# Side-chain swaps in an antibody Fv directed at an FHA domain-containing protein

The target was an FHA domain-containing protein.

Target sequence: MRRERVPRRLVVGETVWLWSVAHAHTAVRDAEGRRVHPDCRELLTLRRADDRHAQLRLVFRSGDGRYASDGTGADGSVGTRDRDLNLHEPGAVRRLLDEAAARGLLPDAHGVTERDGWPLFDAVAPDPSAPDRAPTTGS

Starting Fv, with each chain numbered sequentially: VH: QVQLQQSGAELVKPGASVKLSCKASGYSFAFYAMNWVRQRPEQGLEWIGWIIALLRSTQYNEKFKGKATLTTDTSSSTAYMQLSRLTSEDSAVYFCARIVVEEDKNYWGQGTLVTVSA VL: DIVMTQSPATLSVTPGDRVSLSCRASQSVYSLLHWYQQKSHESPRLLIKYASELVSGIPSRFSGSGSGSDFTLSINSVEPEDVGVYYCQNHRYSLLTFGAGTKLELK

Structure prediction before any mutation:
């Protein structure tokens, strides 16, 4: 099932950025016929409002202690056991945009450029400050 | 070719302020962070902060908050750093640098010597 | 703030030696750690990115290892042109802070 979302606006200095969050996965059936999603990922797409042809897509794949939401809700959560970001929060998107710029990843070439989002997550996601944080299974 | 041309040496008295410039050419100035780095004799490299003109975004080393102020003029592709309340401990060479870790090559200005002397 | 501590401050070596330079972060920086070389009167040069990725054009005698808070730059057979100062650089929180450096010199 495809969920369409209207791009949201982020005003940054004298420019306007558009961003959208999408979920992707591969749906297969296991040996018991149950539907499973072995390749869940969240996609954050960023572009300038005045240049629809140059886009950056940050890909947050599940696996190896990295969690993306499973696509059954409107939750753009990505994280690890002890840190997370909600990609629907403008502040999280702004932090990721700034880090992308610092890494020279801002889109200035025609087309969609995909990048692994996890190094940017590692750079910007806040650590929990609580001294007794219980483990969680989701983000 | 990417070039970063910095303003000339400064000789100033303690307590004064100075504004250093870094003119960039050869790339899309506003799309990349401009970093500022200080190197004092025998102290090594100290990162001061970066500014991204397109995003009007800055990040500072906590040590330099209140000391350094980063600005840009996008129309002239020039980054600026104002240093305030100078002391002799601020005597150093100040570099601007385009540091892009995803690329294997970084670009540094020639450095601006600031000498703070009574 | 994350403090980067490099050791030793100075390392005197003979060509052909295997050397290791240490960088310790006061908090985890994951693998967001980069190594630079600065030779006398030159701009710093990136050697290793993300703790262990050798930069194109850097000799293979250089390598990096570690993650979290403890990192090592290794030179498996030092050459005379390796004289200079080596810096680690933290990249967490979109900061680019350097350690104080390790000076590599010939005996």
């Amino acid at each position: 099932m495809r969920r369409e979302r209207v791009p949201r606006r982020l005003v940054v200095g004298e420019t306007v950025w558009l961003w959208s969050v999408a979920h992707a996965h591969t749906a297969v059936r296991d040996a018991e016929g149950r539907r499973v999603h072995p390749d869940c990922r969240e996609l954050l797409t960023l572009r300038r409002a005045d240049d629809r042809h140059a886009q950056l897509r940050l890909v947050f794949r599940s696996g190896d202690g990295r969690y993306a939401s499973d696509g059954t809700g409107a939750d753009g959560s990505v994280g690890t056991r002890d840190r997370d970001l909600n990609l629907h929060e403008p502040g999280a998107v702004r932090r990721l945009l700034d880090e992308a710029a610092a890494r020279g990843l801002l889109p200035d070439a025609h087309g969609v450029t995909e990048r692994d989002g996890w190094p940017l997550f590692d750079a910007v996601a806040p650590d929990p400050s609580a001294p007794d944080r219980a483990p969680t299974t989701g983000s | 070719q990417v070039q970063l041309q910095q303003s000339g040496a400064e000789l100033v008295k303690p307590g004064a302020s100075v504004k250093l410039s870094c003119k960039a050419s050869g790339y899309s100035f506003a799309f990349y962070a401009m970093n500022w780095v200080r190197q004092r004799p025998e102290q090594g490299l100290e990162w001061i902060g970066w500014i991204i003109a397109l995003l009007r975004s800055t990040q500072y080393n906590e040590k330099f908050k209140g000391k350094a102020t980063l600005t840009t003029d996008t129309s002239s592709s020039t980054a600026y750093m104002q240093l305030s309340r100078l002391t002799s401990e601020d005597s150093a060479v100040y570099f601007c640098a385009r540091i892009v870790v995803e690329e294997d090559k970084n670009y540094w200005g020639q450095g601006t010597l600031v000498t703070v002397s009574a | 703030d994350i403090v980067m501590t490099q050791s030793p401050a100075t390392l005197s070596v003979t060509p052909g030696d295997r050397v290791s330079l240490s960088c310790r972060a006061s908090q985890s920086v994951y693998s967001l750690l980069h190594w630079y070389q600065q030779k006398s009167h030159e701009s710093p040069r990136l050697l290793i990115k993300y703790a262990s990725e050798l930069v194109s054009g850097i000799p293979s005698r250089f390598s990096g290892s570690g993650s979290g808070s403890d990192f090592t730059l290794s030179i498996n057979s030092v050459e005379p042109e390796d004289v200079g100062v080596y810096y680690c650089q933290n990249h967490r929180y979109s900061l680019l802070t350097f350690g104080a450096g390790t000076k590599l010199e010939l005996k």

All structures and binding outcomes described here were computed predictions, and none was measured experimentally.

## The heavy-chain loops

Trial 1 changed heavy-chain tyrosine 32 to tryptophan in CDR-H1, where the tyrosine lay against target Gly104. The variant was predicted to bind far less avidly than the starting design. It could not be placed reliably on the target, possibly because the larger ring did not fit so near the target's backbone.

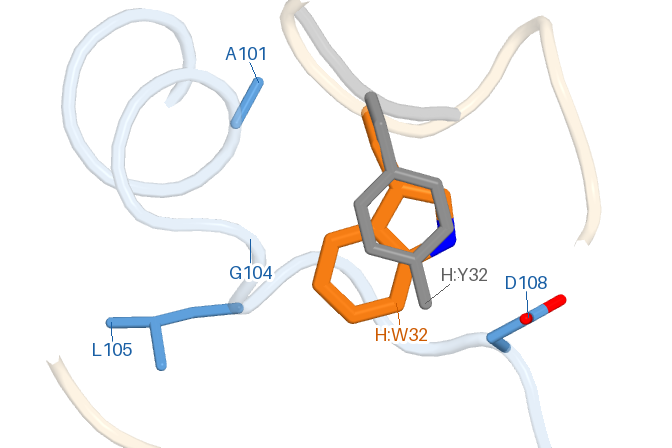
Heavy-chain tyrosine 32 to tryptophan, with the old side chain gray, the new one orange, and target Ala101, Gly104, Leu105 and Asp108 blue. Each close-up shows one of several predicted models, with close polar atoms joined by dashes; only those that persist from model to model count as bonds in the text.

Trial 2 changed heavy-chain leucine 55 to tyrosine in CDR-H2. The leucine touched target Val12, Trp17, Leu97 and Asp98, and its backbone hydrogen-bonded to Arg94. In predicted binding, the swap left the Fv on par with the starting design, and it was not kept. The tyrosine met target Val12 and Ala101 and hydrogen-bonded to Asp98, while heavy-chain Ser57 lost its own bond to that aspartate. Gains and losses may have cancelled.

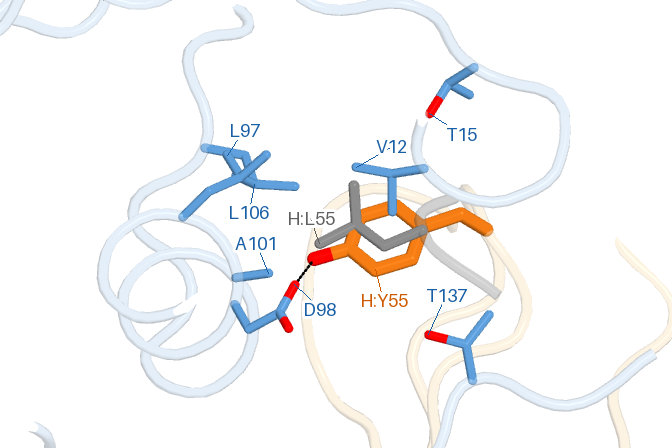
Heavy-chain leucine 55 to tyrosine, with target Val12, Leu97, Asp98 and Ala101.

Trial 3 changed heavy-chain glutamate 102 to aspartate in CDR-H3. The glutamate lay against target Leu105 and formed a salt bridge with Arg103. With this swap, binding was predicted to improve, and the variant became the best design so far. The aspartate only grazed those residues, but heavy-chain Trp50, Arg56 and Thr58 gained contacts with target Pro135, Gly138 and Thr136, respectively. The shorter side chain may have let the Fv settle differently while retaining a negative charge near the arginine.

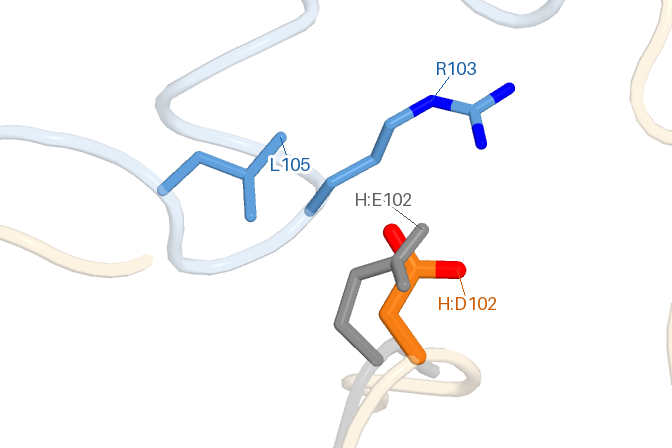
Heavy-chain glutamate 102 to aspartate, with target Arg103 and Leu105.

Trial 4 again changed heavy-chain leucine 55 to tyrosine, now alongside heavy-chain Asp102. The leucine still sat among target Val12, Trp17, Leu97 and Asp98. The swap sharply decreased predicted affinity relative to the best design so far. No dependable bound arrangement emerged, so contacts could not explain why the result differed from trial 2.

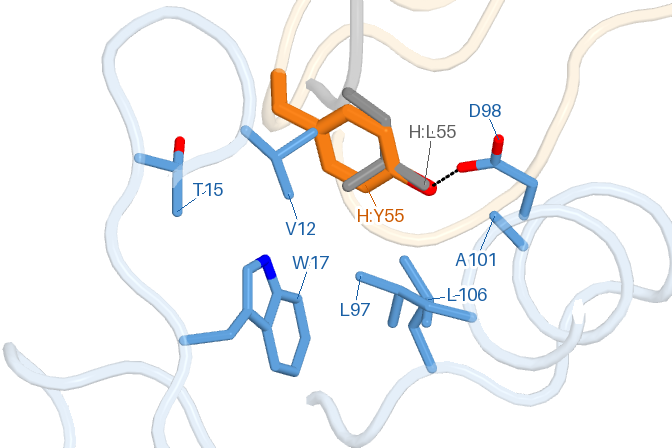
Heavy-chain leucine 55 to tyrosine, with target Val12, Trp17, Leu97 and Asp98.

Trial 5 changed heavy-chain aspartate 102 to proline, replacing a residue that only brushed target Arg103 and Leu105. This variant was expected to bind much less avidly than the best design so far. The proline rested against both residues, but heavy-chain Leu55 lost its backbone bond to target Arg94. Closer contact apparently could not make up for removing the charge or constraining CDR-H3.

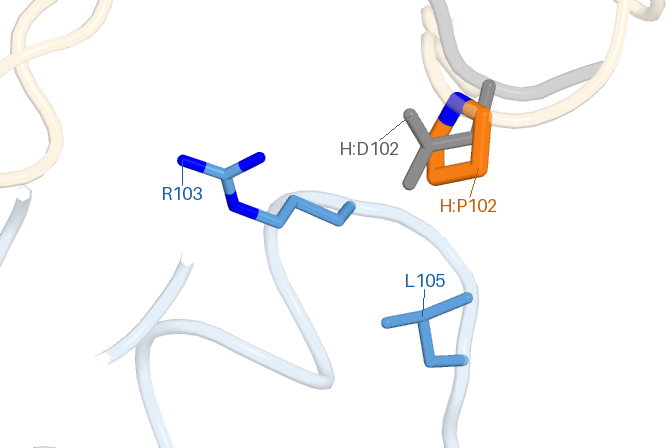
Heavy-chain aspartate 102 to proline, with target Arg103 and Leu105.

Trial 6 changed heavy-chain leucine 55 to proline, at the position that contacted target Val12, Trp17, Leu97 and Asp98 and bonded to Arg94. In modelled binding, the swap made the Fv far inferior to the best design so far. Its placement on the target was uncertain. Proline restricts the backbone and has little reach, so it may have distorted CDR-H2 and left this hydrophobic patch unfilled.

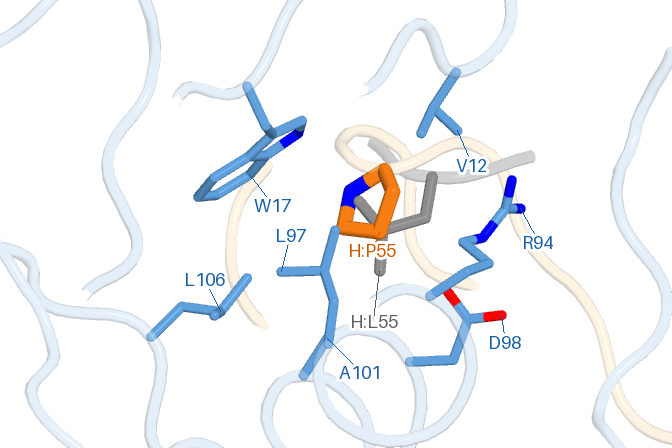
Heavy-chain leucine 55 to proline, with target Val12, Trp17, Arg94, Leu97 and Asp98.

## The light-chain CDR-L3 loop

Trial 7 changed light-chain histidine 91 to asparagine. The histidine hydrogen-bonded to target Glu99 and leaned against Arg103. With asparagine introduced, binding was predicted to stay about the same, and the best design so far was unchanged. The amide kept the bond to Glu99 but lost the arginine contact, suggesting that a smaller polar group was sufficient.

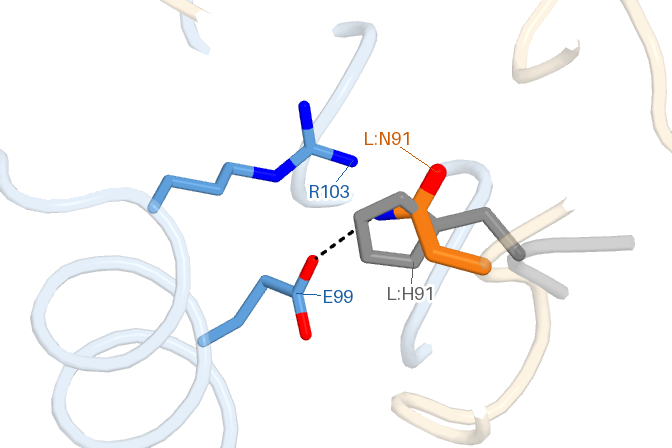
Light-chain histidine 91 to asparagine, with target Glu99 and Arg103.

Trial 8 changed light-chain arginine 92 to tryptophan. The arginine formed a salt bridge with target Asp127, although it also lay near the like-charged Arg83. The swap greatly decreased computed affinity relative to the best design so far. The tryptophan only skimmed target Arg83, Asp122, Ala123 and Ala125, and light-chain Tyr30 lost its hydrogen bond to Arg83. The salt bridge was probably worth more than any relief from repulsion.

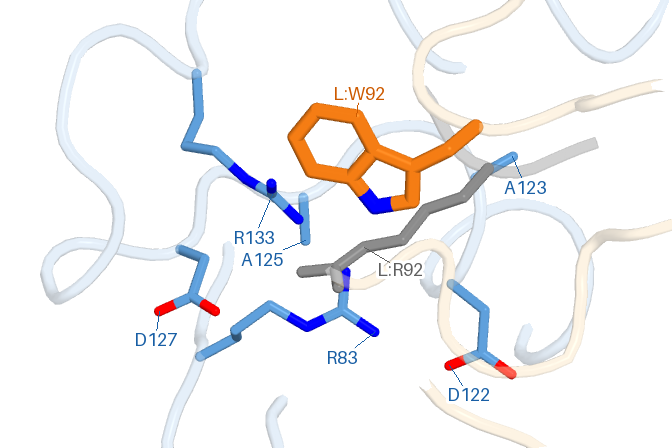
Light-chain arginine 92 to tryptophan, with target Arg83, Asp122, Ala123, Ala125 and Asp127.

## CDR-H1 and CDR-H2

Trial 9 changed heavy-chain alanine 33 to proline in CDR-H1, where the alanine touched Ala102 on a target helix. The variant was predicted to bind more avidly than the best design so far and took its place. Proline kept that contact, while heavy-chain Leu55 lost its contacts with target Arg94 and Asp98. The contacts did not account for the gain, although proline may have stiffened the loop in a suitable shape.

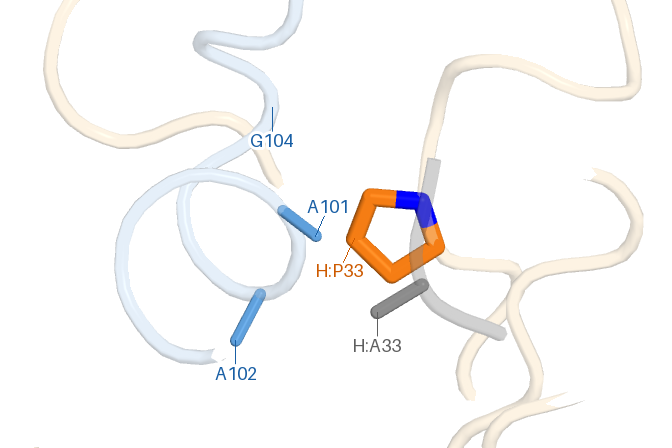
Heavy-chain alanine 33 to proline, with target Ala101, Ala102 and Gly104.

Trial 10 changed heavy-chain leucine 54 to phenylalanine in CDR-H2. The leucine rested on the target's strand residues Thr15 and Arg48. In predicted binding, the swap left the Fv markedly inferior to the best design so far. The ring kept both contacts and added target Trp17, so lost contacts were not the explanation. Its bulk may have fitted poorly against the strands.

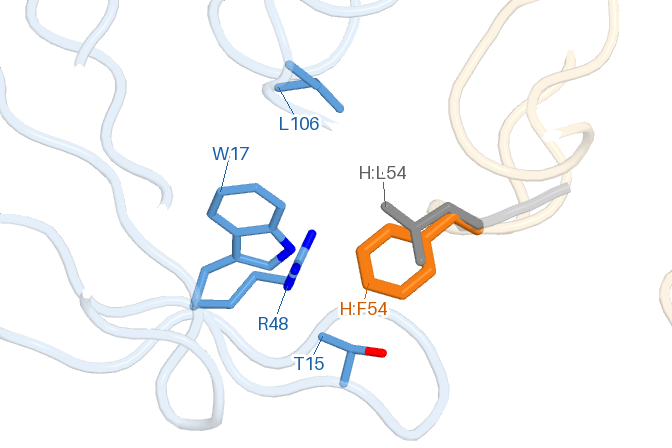
Heavy-chain leucine 54 to phenylalanine, with target Thr15, Trp17 and Arg48.

Trial 11 changed heavy-chain phenylalanine 31 to tryptophan in CDR-H1. The phenylalanine contacted target Arg48, Pro107 and Asp108. With the swap in place, binding was expected to remain much the same, and the phenylalanine was retained. Tryptophan covered target Arg48, Leu106 and Asp108, suggesting that this site had room for either ring.

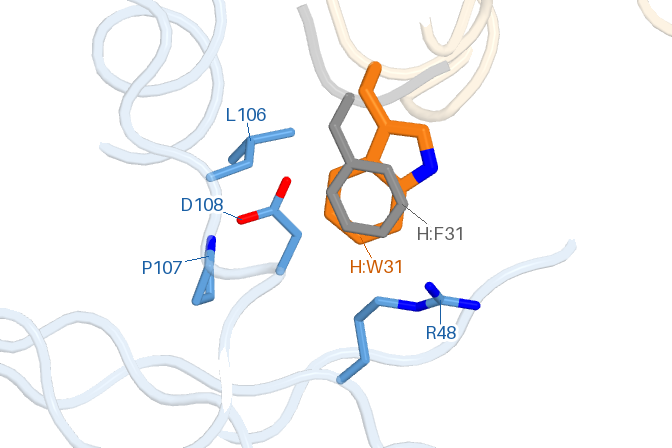
Heavy-chain phenylalanine 31 to tryptophan, with target Arg48, Leu106, Pro107 and Asp108.

## The light-chain loops and CDR-H2

Trial 12 changed light-chain leucine 95 to valine in CDR-L3, where the leucine lay against target Arg133. The swap did not appreciably alter predicted affinity and was not carried forward. The shorter valine scarcely reached the arginine, implying that this contact contributed little.

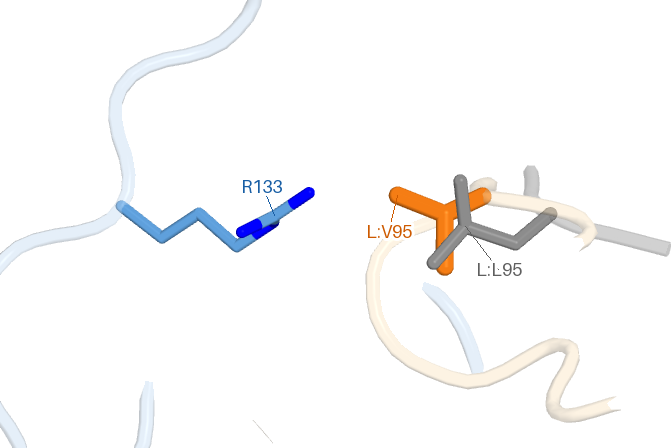
Light-chain leucine 95 to valine, with target Arg133.

Trial 13 changed heavy-chain leucine 55 to tyrosine in the design carrying heavy-chain Pro33 and Asp102. Here the leucine touched target Val12, Trp17 and Leu106. The variant was predicted to bind more avidly and became the best design so far. The tyrosine contacted target Val12, Leu97, Asp98 and Ala101, hydrogen-bonding to both the side chain and the backbone of Asp98. Only Pro33 distinguished this variant from that of trial 4, so the proline may have positioned the loops to accommodate the ring.

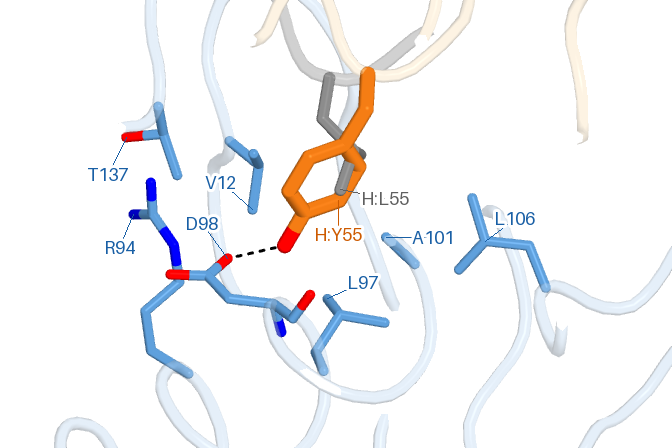
Heavy-chain leucine 55 to tyrosine, with target Val12, Leu97, Asp98, Ala101 and Leu106.

Trial 14 changed heavy-chain isoleucine 52 to leucine in CDR-H2, opposite target Ala101. In computed binding, the swap put the Fv level with the best design so far, and it was not adopted. Leucine preserved the alanine contact, while the contacts of heavy-chain Tyr55 shifted. Either aliphatic shape seemed adequate against this small nonpolar residue.

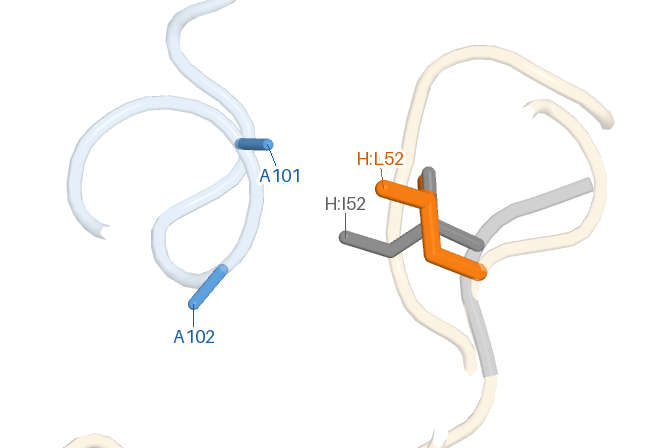
Heavy-chain isoleucine 52 to leucine, with target Ala101 and Ala102.

Trial 15 changed light-chain leucine 32 to valine in CDR-L1. The leucine spanned target Pro119, Asp122 and Ala123 on a second helix. With valine introduced, binding was predicted to weaken greatly relative to the best design so far. Valine reached only Ala123, and new contacts from light-chain Arg92 and Tyr93 apparently did not compensate. The site probably needed leucine's length.

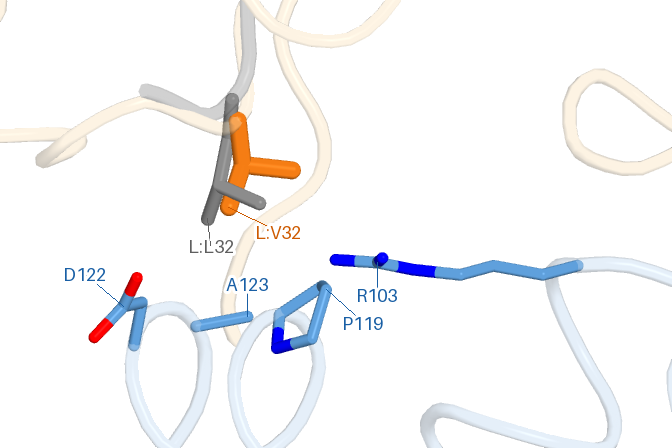
Light-chain leucine 32 to valine, with target Pro119, Asp122 and Ala123.

Trial 16 changed heavy-chain tyrosine 55 to phenylalanine. The tyrosine lay among target Val12, Leu97 and Ala101 and hydrogen-bonded to Asp98. The swap left predicted affinity essentially unaltered, and tyrosine was kept. Phenylalanine lost the bonds to Asp98 but added contacts with target Trp17 and Leu106, suggesting that hydrophobic contact could stand in for the hydroxyl.

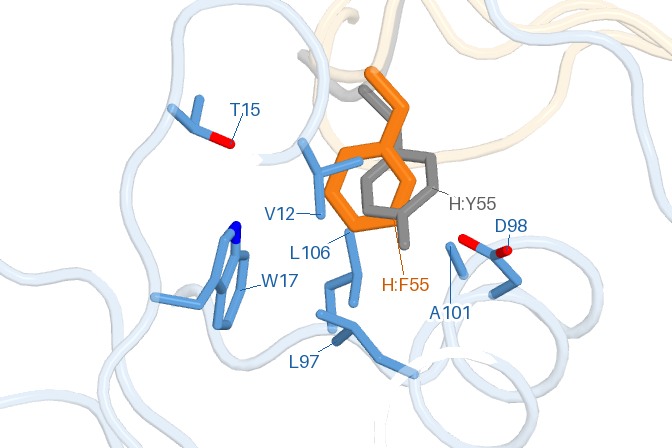
Heavy-chain tyrosine 55 to phenylalanine, with target Val12, Trp17, Leu97, Asp98, Ala101 and Leu106.

## The final interface

The best design overall came from trial 13 and carried three heavy-chain swaps: glutamate 102 to aspartate, alanine 33 to proline and leucine 55 to tyrosine. It was predicted to bind far better than the starting design, with a confidently modelled interface.

Final sequence: VH: QVQLQQSGAELVKPGASVKLSCKASGYSFAFYPMNWVRQRPEQGLEWIGWIIALYRSTQYNEKFKGKATLTTDTSSSTAYMQLSRLTSEDSAVYFCARIVVDEDKNYWGQGTLVTVSA VL: DIVMTQSPATLSVTPGDRVSLSCRASQSVYSLLHWYQQKSHESPRLLIKYASELVSGIPSRFSGSGSGSDFTLSINSVEPEDVGVYYCQNHRYSLLTFGAGTKLELK

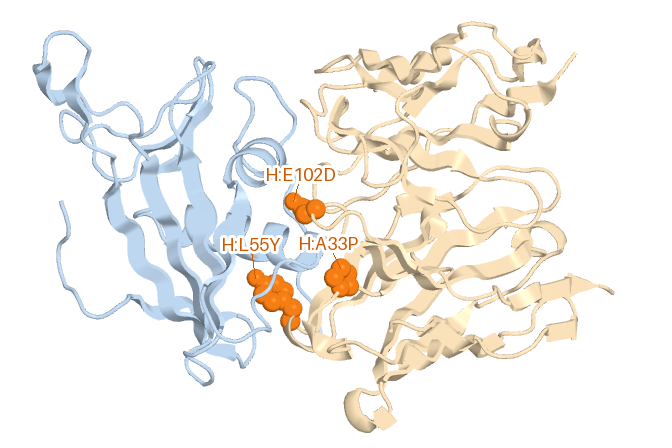
The whole final complex, with the target pale blue, the Fv pale orange, and side chains that differ from the start as orange spheres.

The predictions favored close nonpolar cover of the target helix bearing Leu97, Ala101 and Ala102. Heavy-chain Pro33, Trp50 and Ile52 supplied it, together with tyrosine or phenylalanine at heavy-chain 55, although tyrosine helped only once Pro33 was present. Near target Arg103, they favored a short acidic side chain at heavy-chain 102.

In the light chain, the predictions favored leucine at 32 to span target Pro119 to Ala123, and arginine at 92 to pair with target Asp127. The final model also held salt bridges from heavy-chain Arg56 and Glu103 to target Glu14 and Arg115, respectively, but neither position was varied. Conservative swaps were tolerated at heavy-chain 31 and 52 and light-chain 91 and 95.

The changes predicted to be worth avoiding were bulkier side chains at heavy-chain 32 and 54, proline at heavy-chain 55 and 102, a shorter side chain at light-chain 32, and tryptophan in place of the charge at light-chain 92.